Q: Let us start from the sequences. The target is the Alphaproteobacterial protein annotated as a plasmid stabilization system, possibly one domain of it, and the binder is an antibody Fv with a heavy and a light chain. Residues are numbered sequentially along each chain, not by an antibody scheme.

Target: MNVNFTPQAIADLGEIHIRISQFDRNAADRVLSRIRQVIEIFESFPLLGREGGVEDTREFAISGLPYTIVYRILSPSDLDILTIVHQRKLYPPQED

Starting design, heavy and light chains: VH: QVQLVQSGAEVKKPGSSVKVSCKTSGGTVSDPDANWVRQAPGQGPEWMGRVNLKYGETNYAQKFQGRITITADKSTSTAYMELSSLTSEDTAIYYCARTVKRGLNEYLRYWGQGTLVTVSS VL: QSVLTQPPSASGTPGQRVTISCSGSSSNFFFGSINWYQHLPGTAPKLLMSSDGNRPSGVPARFSGSKSGTSASLAISGLRSEDEADYYCASRDPVLNRWVFGGGTKLTVL

The predicted pose of the binder on its target:
């Protein structure tokens, strides 16, 4: 599976890194590494995310992070990462 | 070991077409993408396009759109590149290359020996 | 559209260290690797090294690659006369799903 990125997705990743780096550069690097690891799973398991509410989109909320990856399967061999959205209000902590 | 074996050199007249073949042999390459790259005298390499050998999906550089056709024969692990409306500017060595991936990192790892196409009147 | 820019030439003397640079757009450098190819006339290009640390078997350890920001470097330590060749950087553009090559650097060993 070829994974491609829209210009919006590249910009979102850049903004995430910049925003976190203002406080902790090592944490920013770890967050992007985690996002990268999740995206790599889609190469083998493109249906892992749930169906999105818009057109032919799928969504995967990253466990432990306030981010959801929005993507689209274009063909049997091509997948686009459309955007990475901050879901702070919709992604509460899992522990009690 | 994996080898990409290309068809032999060709001499073509302006306005004609050329079709170059590239067969993967001596092993299996798991990534299905086959890429075509050419290099004209005095110039750097130029990516022309790709085909997915498994599904037949293609992607072409804008410069060649309209005169390039890349096809696949899945049963023989062979890619074909056809370039039409040839001019002397198309004189080059044409290479096929196969991709290897490590996560999101990708490499044009295996290269054919090259096919010289000479376009002369 | 992505463009990878290289100096047209580089030189060094045997035993020295030489670096060859490659610069480009953020889309090429963000989640991908910058790959380096050695090209000798009459032979196919040979993958030498990647900015992610991948080195195919048979490539000497004196070749190394790195990436910082939108710039990548190929370093050749212990320069030898057989290193005289053309060197190209390349990457996949993940927005356009296309491969992009630099214009090449001709390395001369003095």
């Amino acid at each position: 599976m070829n994974v491609n990125f829209t210009p919006q997705a590249i910009a979102d990743l850049g903004e995430i890194h910049i925003r976190i780096s203002q406080f902790d550069r090592n944490a920013a690097d770890r967050v992007l590494s985690r996002i990268r690891q999740v995206i790599e799973i889609f190469e083998s398991f493109p249906l892992l995310g749930r169906e999105g509410g818009v057109e032919d989109t799928r969504e995967f909320a990253i466990s432990g992070l306030p981010y959801t990856i929005v993507y689209r399967i274009l063909s049997p061999s091509d997948l686009d990462i459309l955007t990475i959205v901050h879901q702070r209000k919709l992604y509460p902590p899992q522990e009690d | 070991q994996v080898q990409l074996v290309q068809s032999g050199a060709e001499v073509k007249k302006p306005g004609s077409s050329v079709k170059v073949s590239c067969k993967t042999s001596g092993g299996t390459v798991s990534d299905p993408d086959a890429n075509w790259v050419r290099q004209a005298p005095g110039q750097g390499p130029e990516w022309m396009g790709r085909v997915n050998l498994k599904y037949g999906e293609t992607n072409y550089a804008q410069k060649f759109q309209g005169r390039i056709t890349i096809t696949a024969d899945k049963s023989t692990s062979t890619a074909y590149m056809e370039l039409s409306s040839l001019t002397s500017e198309d004189t080059a060595i044409y290479y096929c290359a196969r991709t290897v991936k490590r996560g999101l990192n990708e490499y044009l790892r295996y290269w054919g020996q090259g096919t010289l196409v000479t376009v002369s009147s | 559209q992505s463009v990878l820019t290289q100096p047209p030439s580089a030189s060094g003397t045997p035993g020295q260290r030489v670096t060859i640079s490659c610069s480009g757009s953020s889309s090429n450098f963000f989640f991908g690797s910058i790959n380096w190819y050695q090209h000798l006339p009459g032979t196919a290009p040979k993958l030498l090294m990647s900015s992610d640390g991948n080195r195919p078997s048979g490539v000497p350890a004196r070749f190394s690659g790195s990436k910082s920001g939108t710039s990548a470097s190929l370093a050749i330590s212990g320069l030898r006369s057989e290193d005289e060749a053309d060197y190209y950087c390349a990457s996949r553009d993940p927005v356009l799903n296309r491969w992009v090559f630099g214009g090449g650097t001709k390395l001369t060993v003095l």

How does the starting design sit?

A: Everything here is computed: the structures are models, and the verdicts on binding express predicted interface quality, with no experiment behind them.

In the model, the light chain covers a greasy patch. Light Phe30 lies against target Leu13 and Leu32, while light Phe31 reaches target Phe5, Leu13 and Arg36. Light Val95 touches target Pro7, light Asn97 touches target Asn4, and light Arg92 hydrogen-bonds to target Asn4 and the backbone of target Val3. The heavy chain takes the neighbouring surface. Its Leu104 packs among target Val3, Arg36, Ile39 and Glu40, with heavy Asn105 hydrogen-bonded to target Arg36. Heavy Asp33 and Lys101 hold target Asn2, Lys101 also bonding to the backbone of target Met1. Heavy Tyr55 covers target Pro76, and heavy Glu57 bonds to target Ser75 and Ser77 but sits close to the like-charged target Asp78.

Q: The first step is light Pro94 to Asn, in CDR-L3. What is at stake?

A: Light Pro94 shares a backbone-to-backbone hydrogen bond with target Phe5. With the substitution, the design is expected to be a stronger binder, so Asn94 is carried forward. The backbone bond remains, and Asn94 now also packs against Phe5. That added side-chain contact is a plausible reason for the gain.

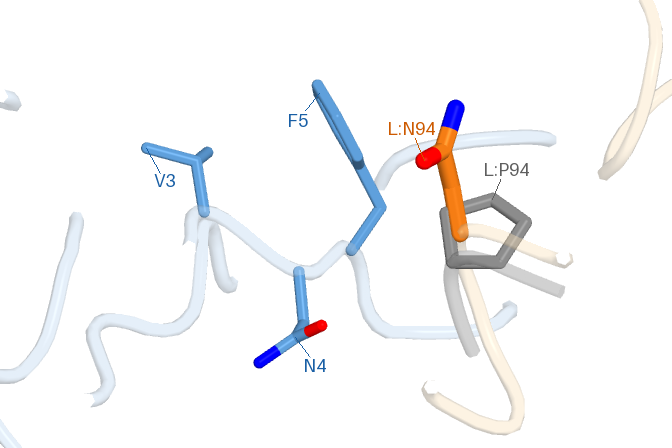
Light Pro94 to Asn beside target Val3, Asn4 and Phe5, with the old side chain gray, the new one orange and the target residues blue. These views use one predicted model apiece and draw its polar contacts as dashes; some don't hold up in repeat predictions, and the text doesn't count them.

Q: Next comes light Val95 to Ile, right beside it. What does the valine do?

A: In the best design so far, light Val95 packs against target Pro7 and Ile10. The substitution is predicted to destabilize the complex badly, and Val95 stays. The model finds no dependable placement for Ile95, so there are no new contacts to read. Isoleucine is just as nonpolar, only larger; a lack of room is possible, but the contacts do not show it.

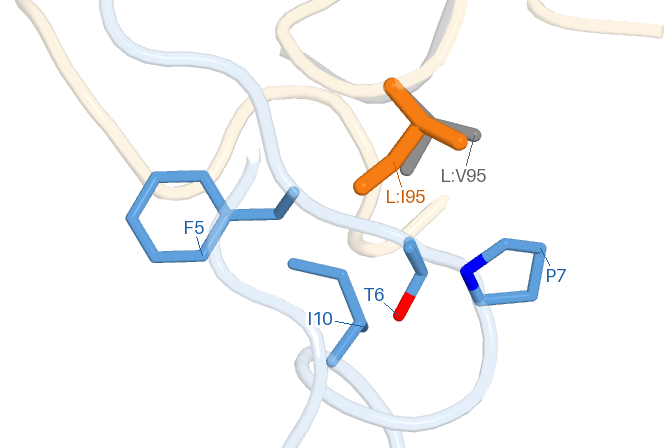
Light Val95 to Ile, laid onto the earlier design's pose, with target Phe5, Thr6, Pro7 and Ile10.

Q: Now the heavy chain: Tyr55 to Leu, in CDR-H2.

A: Heavy Tyr55 lies against target Pro76. Swapping it for leucine is expected to give a much weaker binder, so the tyrosine is kept. The variant's position is too uncertain to assign contacts to Leu55. Leucine is nonpolar but lacks the aromatic ring, which probably suits the proline better.

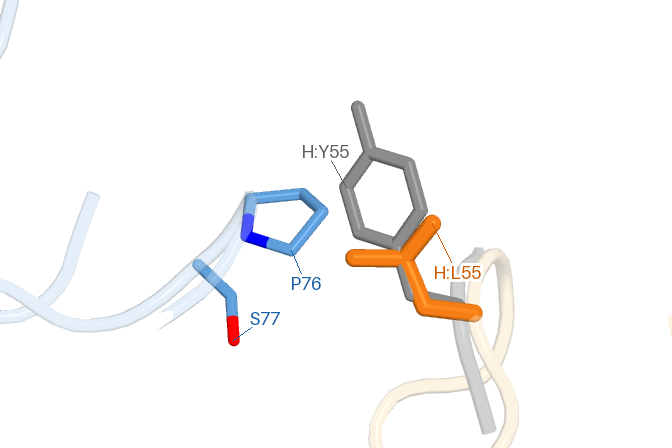
Heavy Tyr55 to Leu, laid onto the earlier design's pose, with target Pro76 and Ser77.

Q: Back on the light chain, the next substitution is Asn97 to Ser, in CDR-L3.

A: Light Asn97 packs against target Asn4. Serine here is predicted to destabilize the complex strongly, and Asn97 remains in the best design so far. No contact of Ser97 can be trusted, as the modelled interface is not well defined. Serine is smaller, so it may simply offer less to cover Asn4.

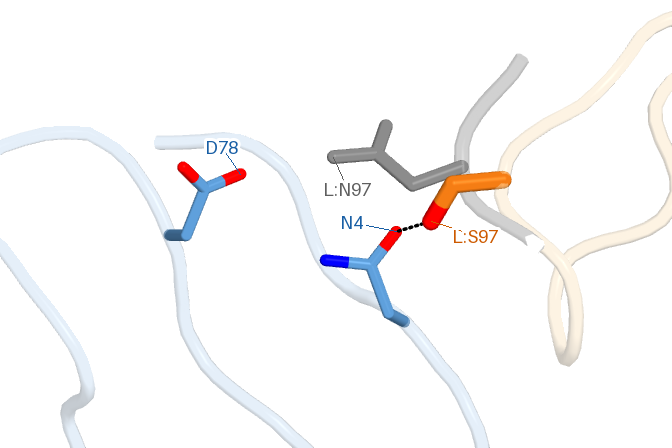
Light Asn97 to Ser near target Asn4 and Asp78.

Q: Then light Phe31 to Leu, in CDR-L1. Would another greasy side chain do?

A: Light Phe31 packs against target Phe5, Leu13 and Arg36, and its backbone hydrogen-bonds to Arg36. The leucine version is expected to be a far weaker binder, and Phe31 is retained. Its pose is unreliable, leaving the new contacts unknown. Leucine keeps the nonpolar character but gives up aromatic surface, and that is the likely cost.

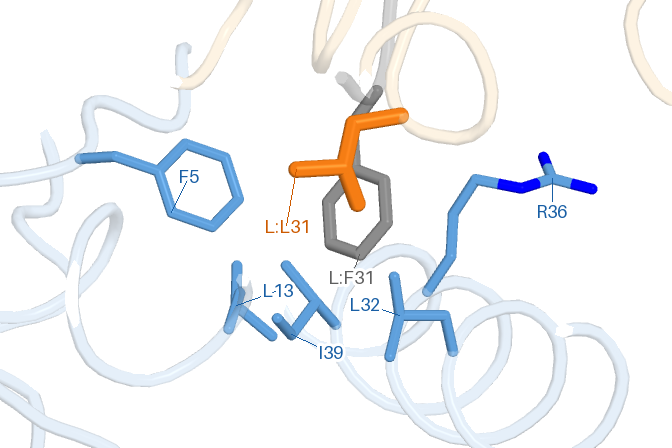
Light Phe31 to Leu among target Phe5, Leu13, Leu32, Arg36 and Ile39.

Q: The next step pairs two substitutions, heavy Asp33 to Phe in CDR-H1 and light Arg92 to Gly in CDR-L3. What did those residues hold?

A: Heavy Asp33 hydrogen-bonds to target Asn2. Light Arg92 bonds to target Asn4 and to the backbone of target Val3. Together, the two substitutions are predicted to destabilize the complex by a wide margin, and neither is kept. The model gives no trustworthy contacts for Phe33 or Gly92. Both changes remove polar side chains that were making hydrogen bonds, which fits the result, but the step cannot say how much each one matters.

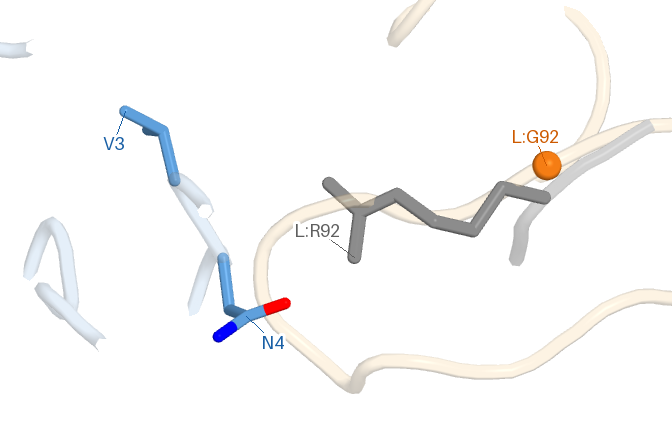
Light Arg92 to Gly, laid onto the earlier design's pose, with target Val3 and Asn4.

Q: Light Arg92 to Gly appears again, this time with heavy Asn105 to Asp in CDR-H3. What does the asparagine touch?

A: Heavy Asn105 hydrogen-bonds to target Arg36, while light Arg92 has the same bonds as before. This pair, too, is expected to bind much more weakly, so both original residues stay. Again the modelled arrangement is too unsure to supply new contacts. An aspartate near an arginine looks reasonable on charge alone, so the contacts do not explain its part. Losing the Arg92 side chain is common to both pairs and may contribute, but it is never tested alone.

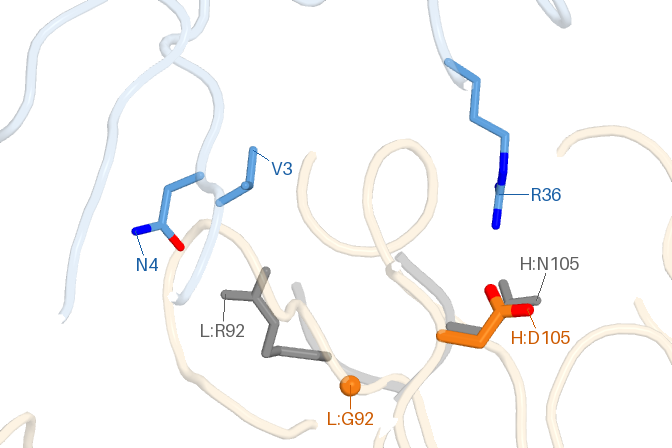
Light Arg92 to Gly and heavy Asn105 to Asp, laid onto the earlier design's pose, with target Val3, Asn4 and Arg36.

Q: Now two neighbours in CDR-L1 change at once: light Phe30 to Ala and light Phe31 to Thr.

A: Light Phe30 packs against target Leu13, Gly14 and Leu32. Light Phe31 covers Phe5, Leu13 and Arg36, with its backbone bonded to Arg36. The double substitution is predicted to destabilize the complex severely, and both phenylalanines remain. Neither Ala30 nor Thr31 has a contact that can be relied on. Shedding two aromatic rings from a greasy surface is a likely cause, though the separate share of each is unknown.

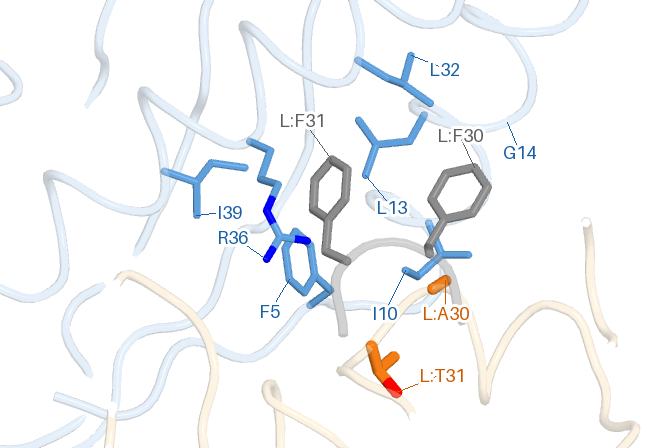
Light Phe30 to Ala and Phe31 to Thr, laid onto the earlier design's pose, with target Phe5, Ile10, Leu13, Gly14, Leu32, Arg36 and Ile39.

Q: The next substitution is heavy Glu106 to Gln, in CDR-H3. Does the glutamate do much?

A: Very little: heavy Glu106 only grazes target Asn2. Yet with glutamine the design is expected to be a far stronger binder, and Gln106 joins the best design so far. It now hydrogen-bonds to Asn2, and heavy Leu104 additionally packs against target Glu43. A neutral, polar side chain appears to suit neutral Asn2 better than a charged one.

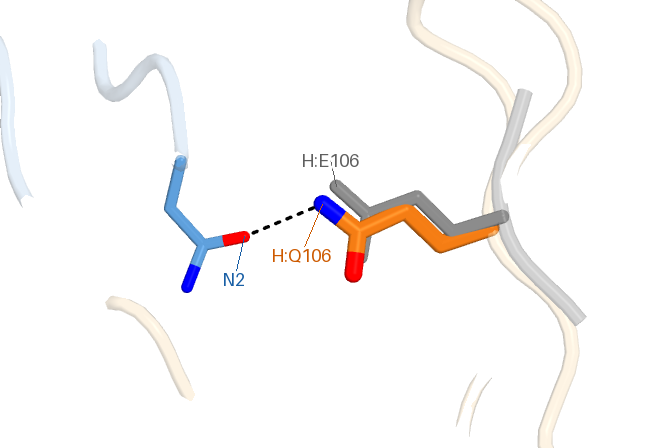
Heavy Glu106 to Gln beside target Asn2.

Q: Then light position 94 is revisited, with Asn94 to Ser.

A: Light Asn94 has its backbone bond to target Phe5 and packs against the same residue. Serine leaves the predicted binding essentially unchanged, so Asn94 is kept. Ser94 retains both contacts, which probably explains the tie. Elsewhere, heavy Arg50 gains a salt bridge with target Asp78, and heavy Glu57 a hydrogen bond to the backbone of target Ser77, without a visible benefit overall.

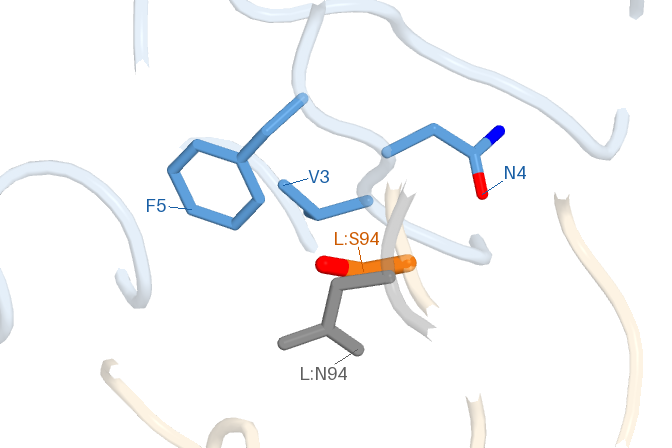
Light Asn94 to Ser near target Val3, Asn4 and Phe5.

Q: Another pair follows: heavy Glu57 to Leu in CDR-H2 and light Asn97 to Lys in CDR-L3. What are the starting contacts?

A: Heavy Glu57 hydrogen-bonds to target Ser75 and Ser77 but lies near target Asp78, another negative charge. Light Asn97 packs against target Asn4. The pair is predicted to stabilize the complex, and both substitutions are carried forward. Leu57 makes only slight contact with Ser75, Pro76 and Ser77, while Lys97 still covers Asn4 and adds a salt bridge with target Asp80. Heavy Arg50 pairs with Asp78, and light Arg92 loses its bond to the backbone of Val3. Better charge matching with the target's acidic residues is a fair inference, but the two substitutions are not separated.

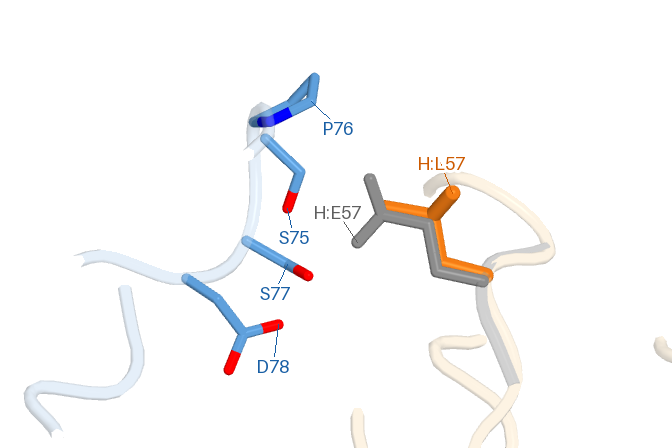
Heavy Glu57 to Leu near target Ser75, Pro76, Ser77 and Asp78.

Q: The next pair is heavy Tyr55 to Glu in CDR-H2 and light Ser26 to Val in CDR-L1.

A: Heavy Tyr55 packs against target Pro76, and light Ser26 has only a marginal contact with target Ile10. The combination is expected to be a much weaker binder, so both revert. Glu55 ends up close to target Asp78, and Val26 has no lasting contact with the target. Heavy Lys101 gains a salt bridge with target Glu43, but heavy Asp33 loses Asn2, Arg50 loses Asp78 and Leu104 loses Glu43. Replacing an aromatic ring with a negative charge near Asp78 is a likely problem, though Val26 cannot be ruled out as a contributor.

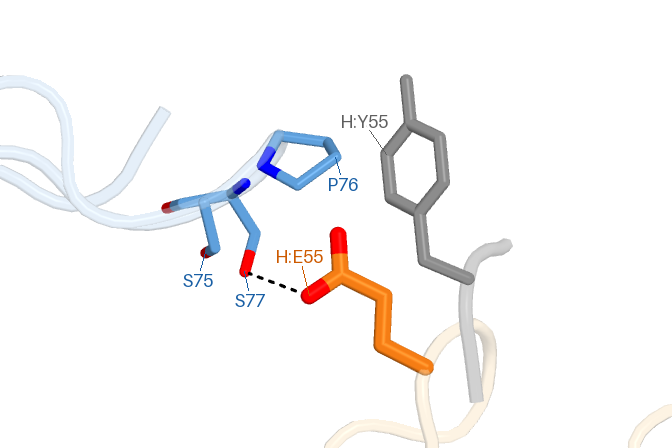
Heavy Tyr55 to Glu beside target Ser75, Pro76 and Ser77.

Q: Now the centre of CDR-H3: heavy Leu104 to Arg.

A: Heavy Leu104 packs among target Val3, Arg36, Ile39, Glu40 and Glu43, and its backbone hydrogen-bonds to Glu40. Arginine is predicted to destabilize the complex heavily, and the leucine stays. The variant cannot be placed with any certainty, so Arg104 has no contacts to report. Glutamates nearby might seem to invite a positive charge, but the nonpolar contact with Val3 and Ile39 probably matters more.

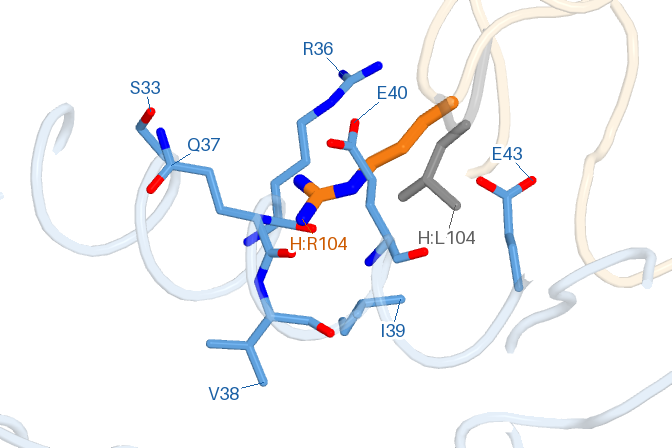
Heavy Leu104 to Arg, laid onto the earlier design's pose, with target Ser33, Arg36, Gln37, Val38, Ile39, Glu40 and Glu43.

Q: The same position is tried with a small residue, heavy Leu104 to Ser.

A: The leucine's contacts are those just described. Serine is also expected to make a far weaker binder, and Leu104 is kept. Here too the model leaves the new contacts unresolved. Serine is small and polar, so the loss of nonpolar bulk is a sensible explanation, and one that covers arginine as well.

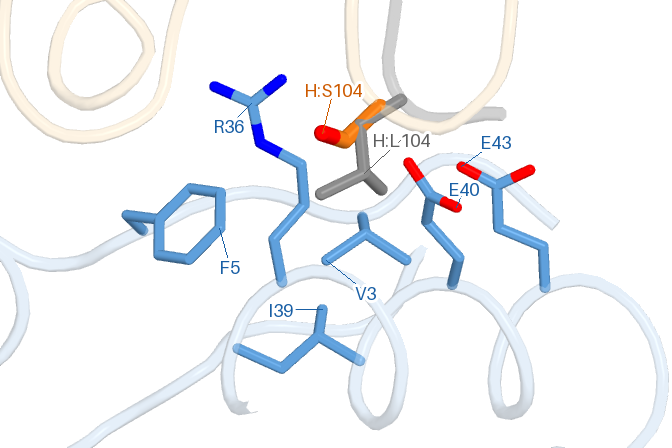
Heavy Leu104 to Ser among target Val3, Phe5, Arg36, Ile39, Glu40 and Glu43.

Q: Next, light Asn94 to Pro, which restores the starting residue in the present background.

A: Light Asn94 packs against target Phe5 and shares the backbone bond with it. Proline is now predicted to destabilize the complex greatly, so Asn94 stays. The binder shifts: Pro94 touches target Ile10 instead, and its bond to Phe5 is gone. Heavy Asp33, Arg50 and Tyr55 lose their contacts with Asn2, Asp78 and Pro76. New contacts, including heavy Lys101 with Glu43, do not compensate. Losing the Phe5 contacts may be part of the cause, but why proline costs so much more here than at the start is unclear.

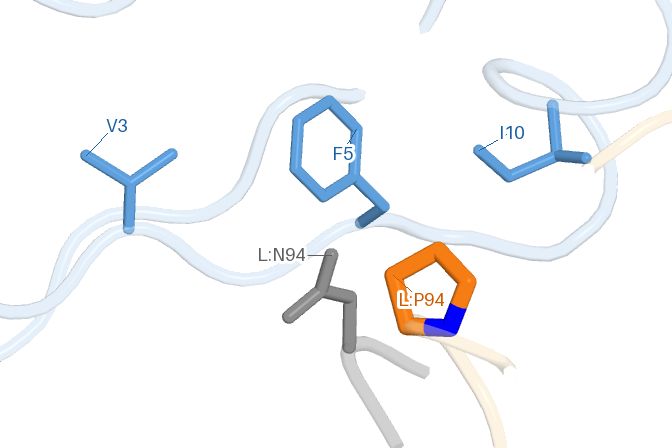
Light Asn94 to Pro near target Val3, Phe5 and Ile10.

Q: Heavy position 105 now changes alone, Asn105 to Ser.

A: Heavy Asn105 hydrogen-bonds to target Arg36. With serine, the predicted binding is about the same, and Asn105 is retained. Ser105 keeps the bond, so a small polar side chain seems adequate. Heavy Leu104 does lose its packing on Arg36 and its backbone bond to Glu40, apparently without much overall cost.

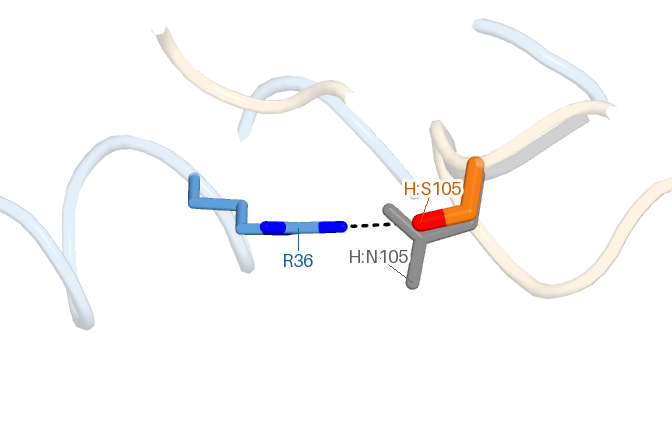
Heavy Asn105 to Ser beside target Arg36.

Q: And heavy Lys101 to Ile, also in CDR-H3?

A: Heavy Lys101 hydrogen-bonds to target Asn2 and to the backbone of target Met1. Isoleucine is expected to weaken binding drastically, so the lysine remains. The model offers no firm position for Ile101. A nonpolar side chain cannot replace those hydrogen bonds, which is the probable reason.

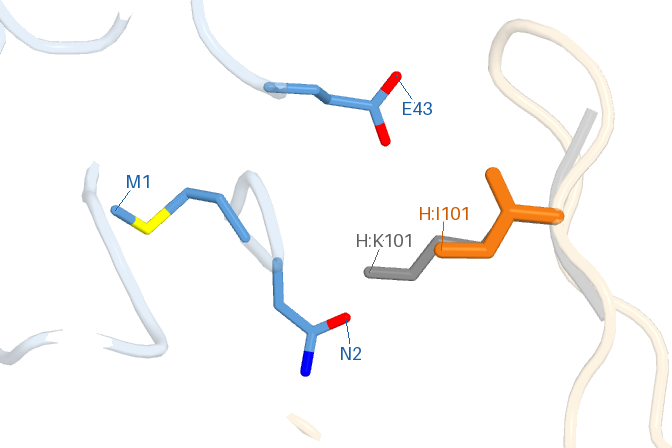
Heavy Lys101 to Ile, laid onto the earlier design's pose, with target Met1, Asn2 and Glu43.

Q: That is the last step. Which design stands as the overall best?

A: It is the one carrying light Pro94 to Asn, heavy Glu106 to Gln, heavy Glu57 to Leu and light Asn97 to Lys. It is predicted to be a far stronger binder than the starting design.

Final design, heavy and light chains: VH: QVQLVQSGAEVKKPGSSVKVSCKTSGGTVSDPDANWVRQAPGQGPEWMGRVNLKYGLTNYAQKFQGRITITADKSTSTAYMELSSLTSEDTAIYYCARTVKRGLNQYLRYWGQGTLVTVSS VL: QSVLTQPPSASGTPGQRVTISCSGSSSNFFFGSINWYQHLPGTAPKLLMSSDGNRPSGVPARFSGSKSGTSASLAISGLRSEDEADYYCASRDNVLKRWVFGGGTKLTVL

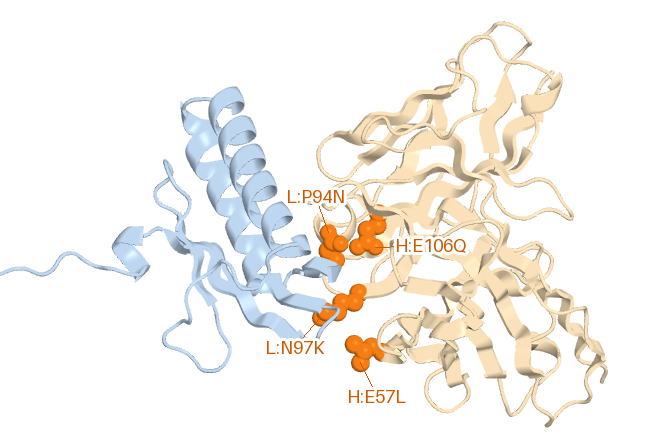
The whole final complex, target pale blue and binder pale orange, with the side chains that differ from the start as orange spheres.

Q: So what does this target want from a binder?

A: The predictions favor aromatic and nonpolar side chains over its greasy surface. Light Phe31 is the clearest case, since leucine alone fails there; light Phe30 is less certain, having been changed only alongside it. Heavy Leu104 needs nonpolar bulk, light Val95 does not tolerate isoleucine, and heavy Tyr55 appears to need its ring over Pro76.

Around the target's first strand, they favor polar partners: heavy Lys101 for Met1 and Asn2, and neutral Gln106 for Asn2. Heavy Asp33 and light Arg92 also bond there, but their importance is untested singly. At light 94, asparagine and serine both serve, while proline is worse. At heavy 105, asparagine or serine suffices; aspartate was seen only in a failing pair.

Near target Asp78 and Asp80, positive charge looks favorable, as with heavy Arg50 and light Lys97, and added negative charge looks risky. Serine at light 97 is best avoided. The benefit of Lys97 cannot be separated from that of heavy Leu57, so either might be doing most of the work.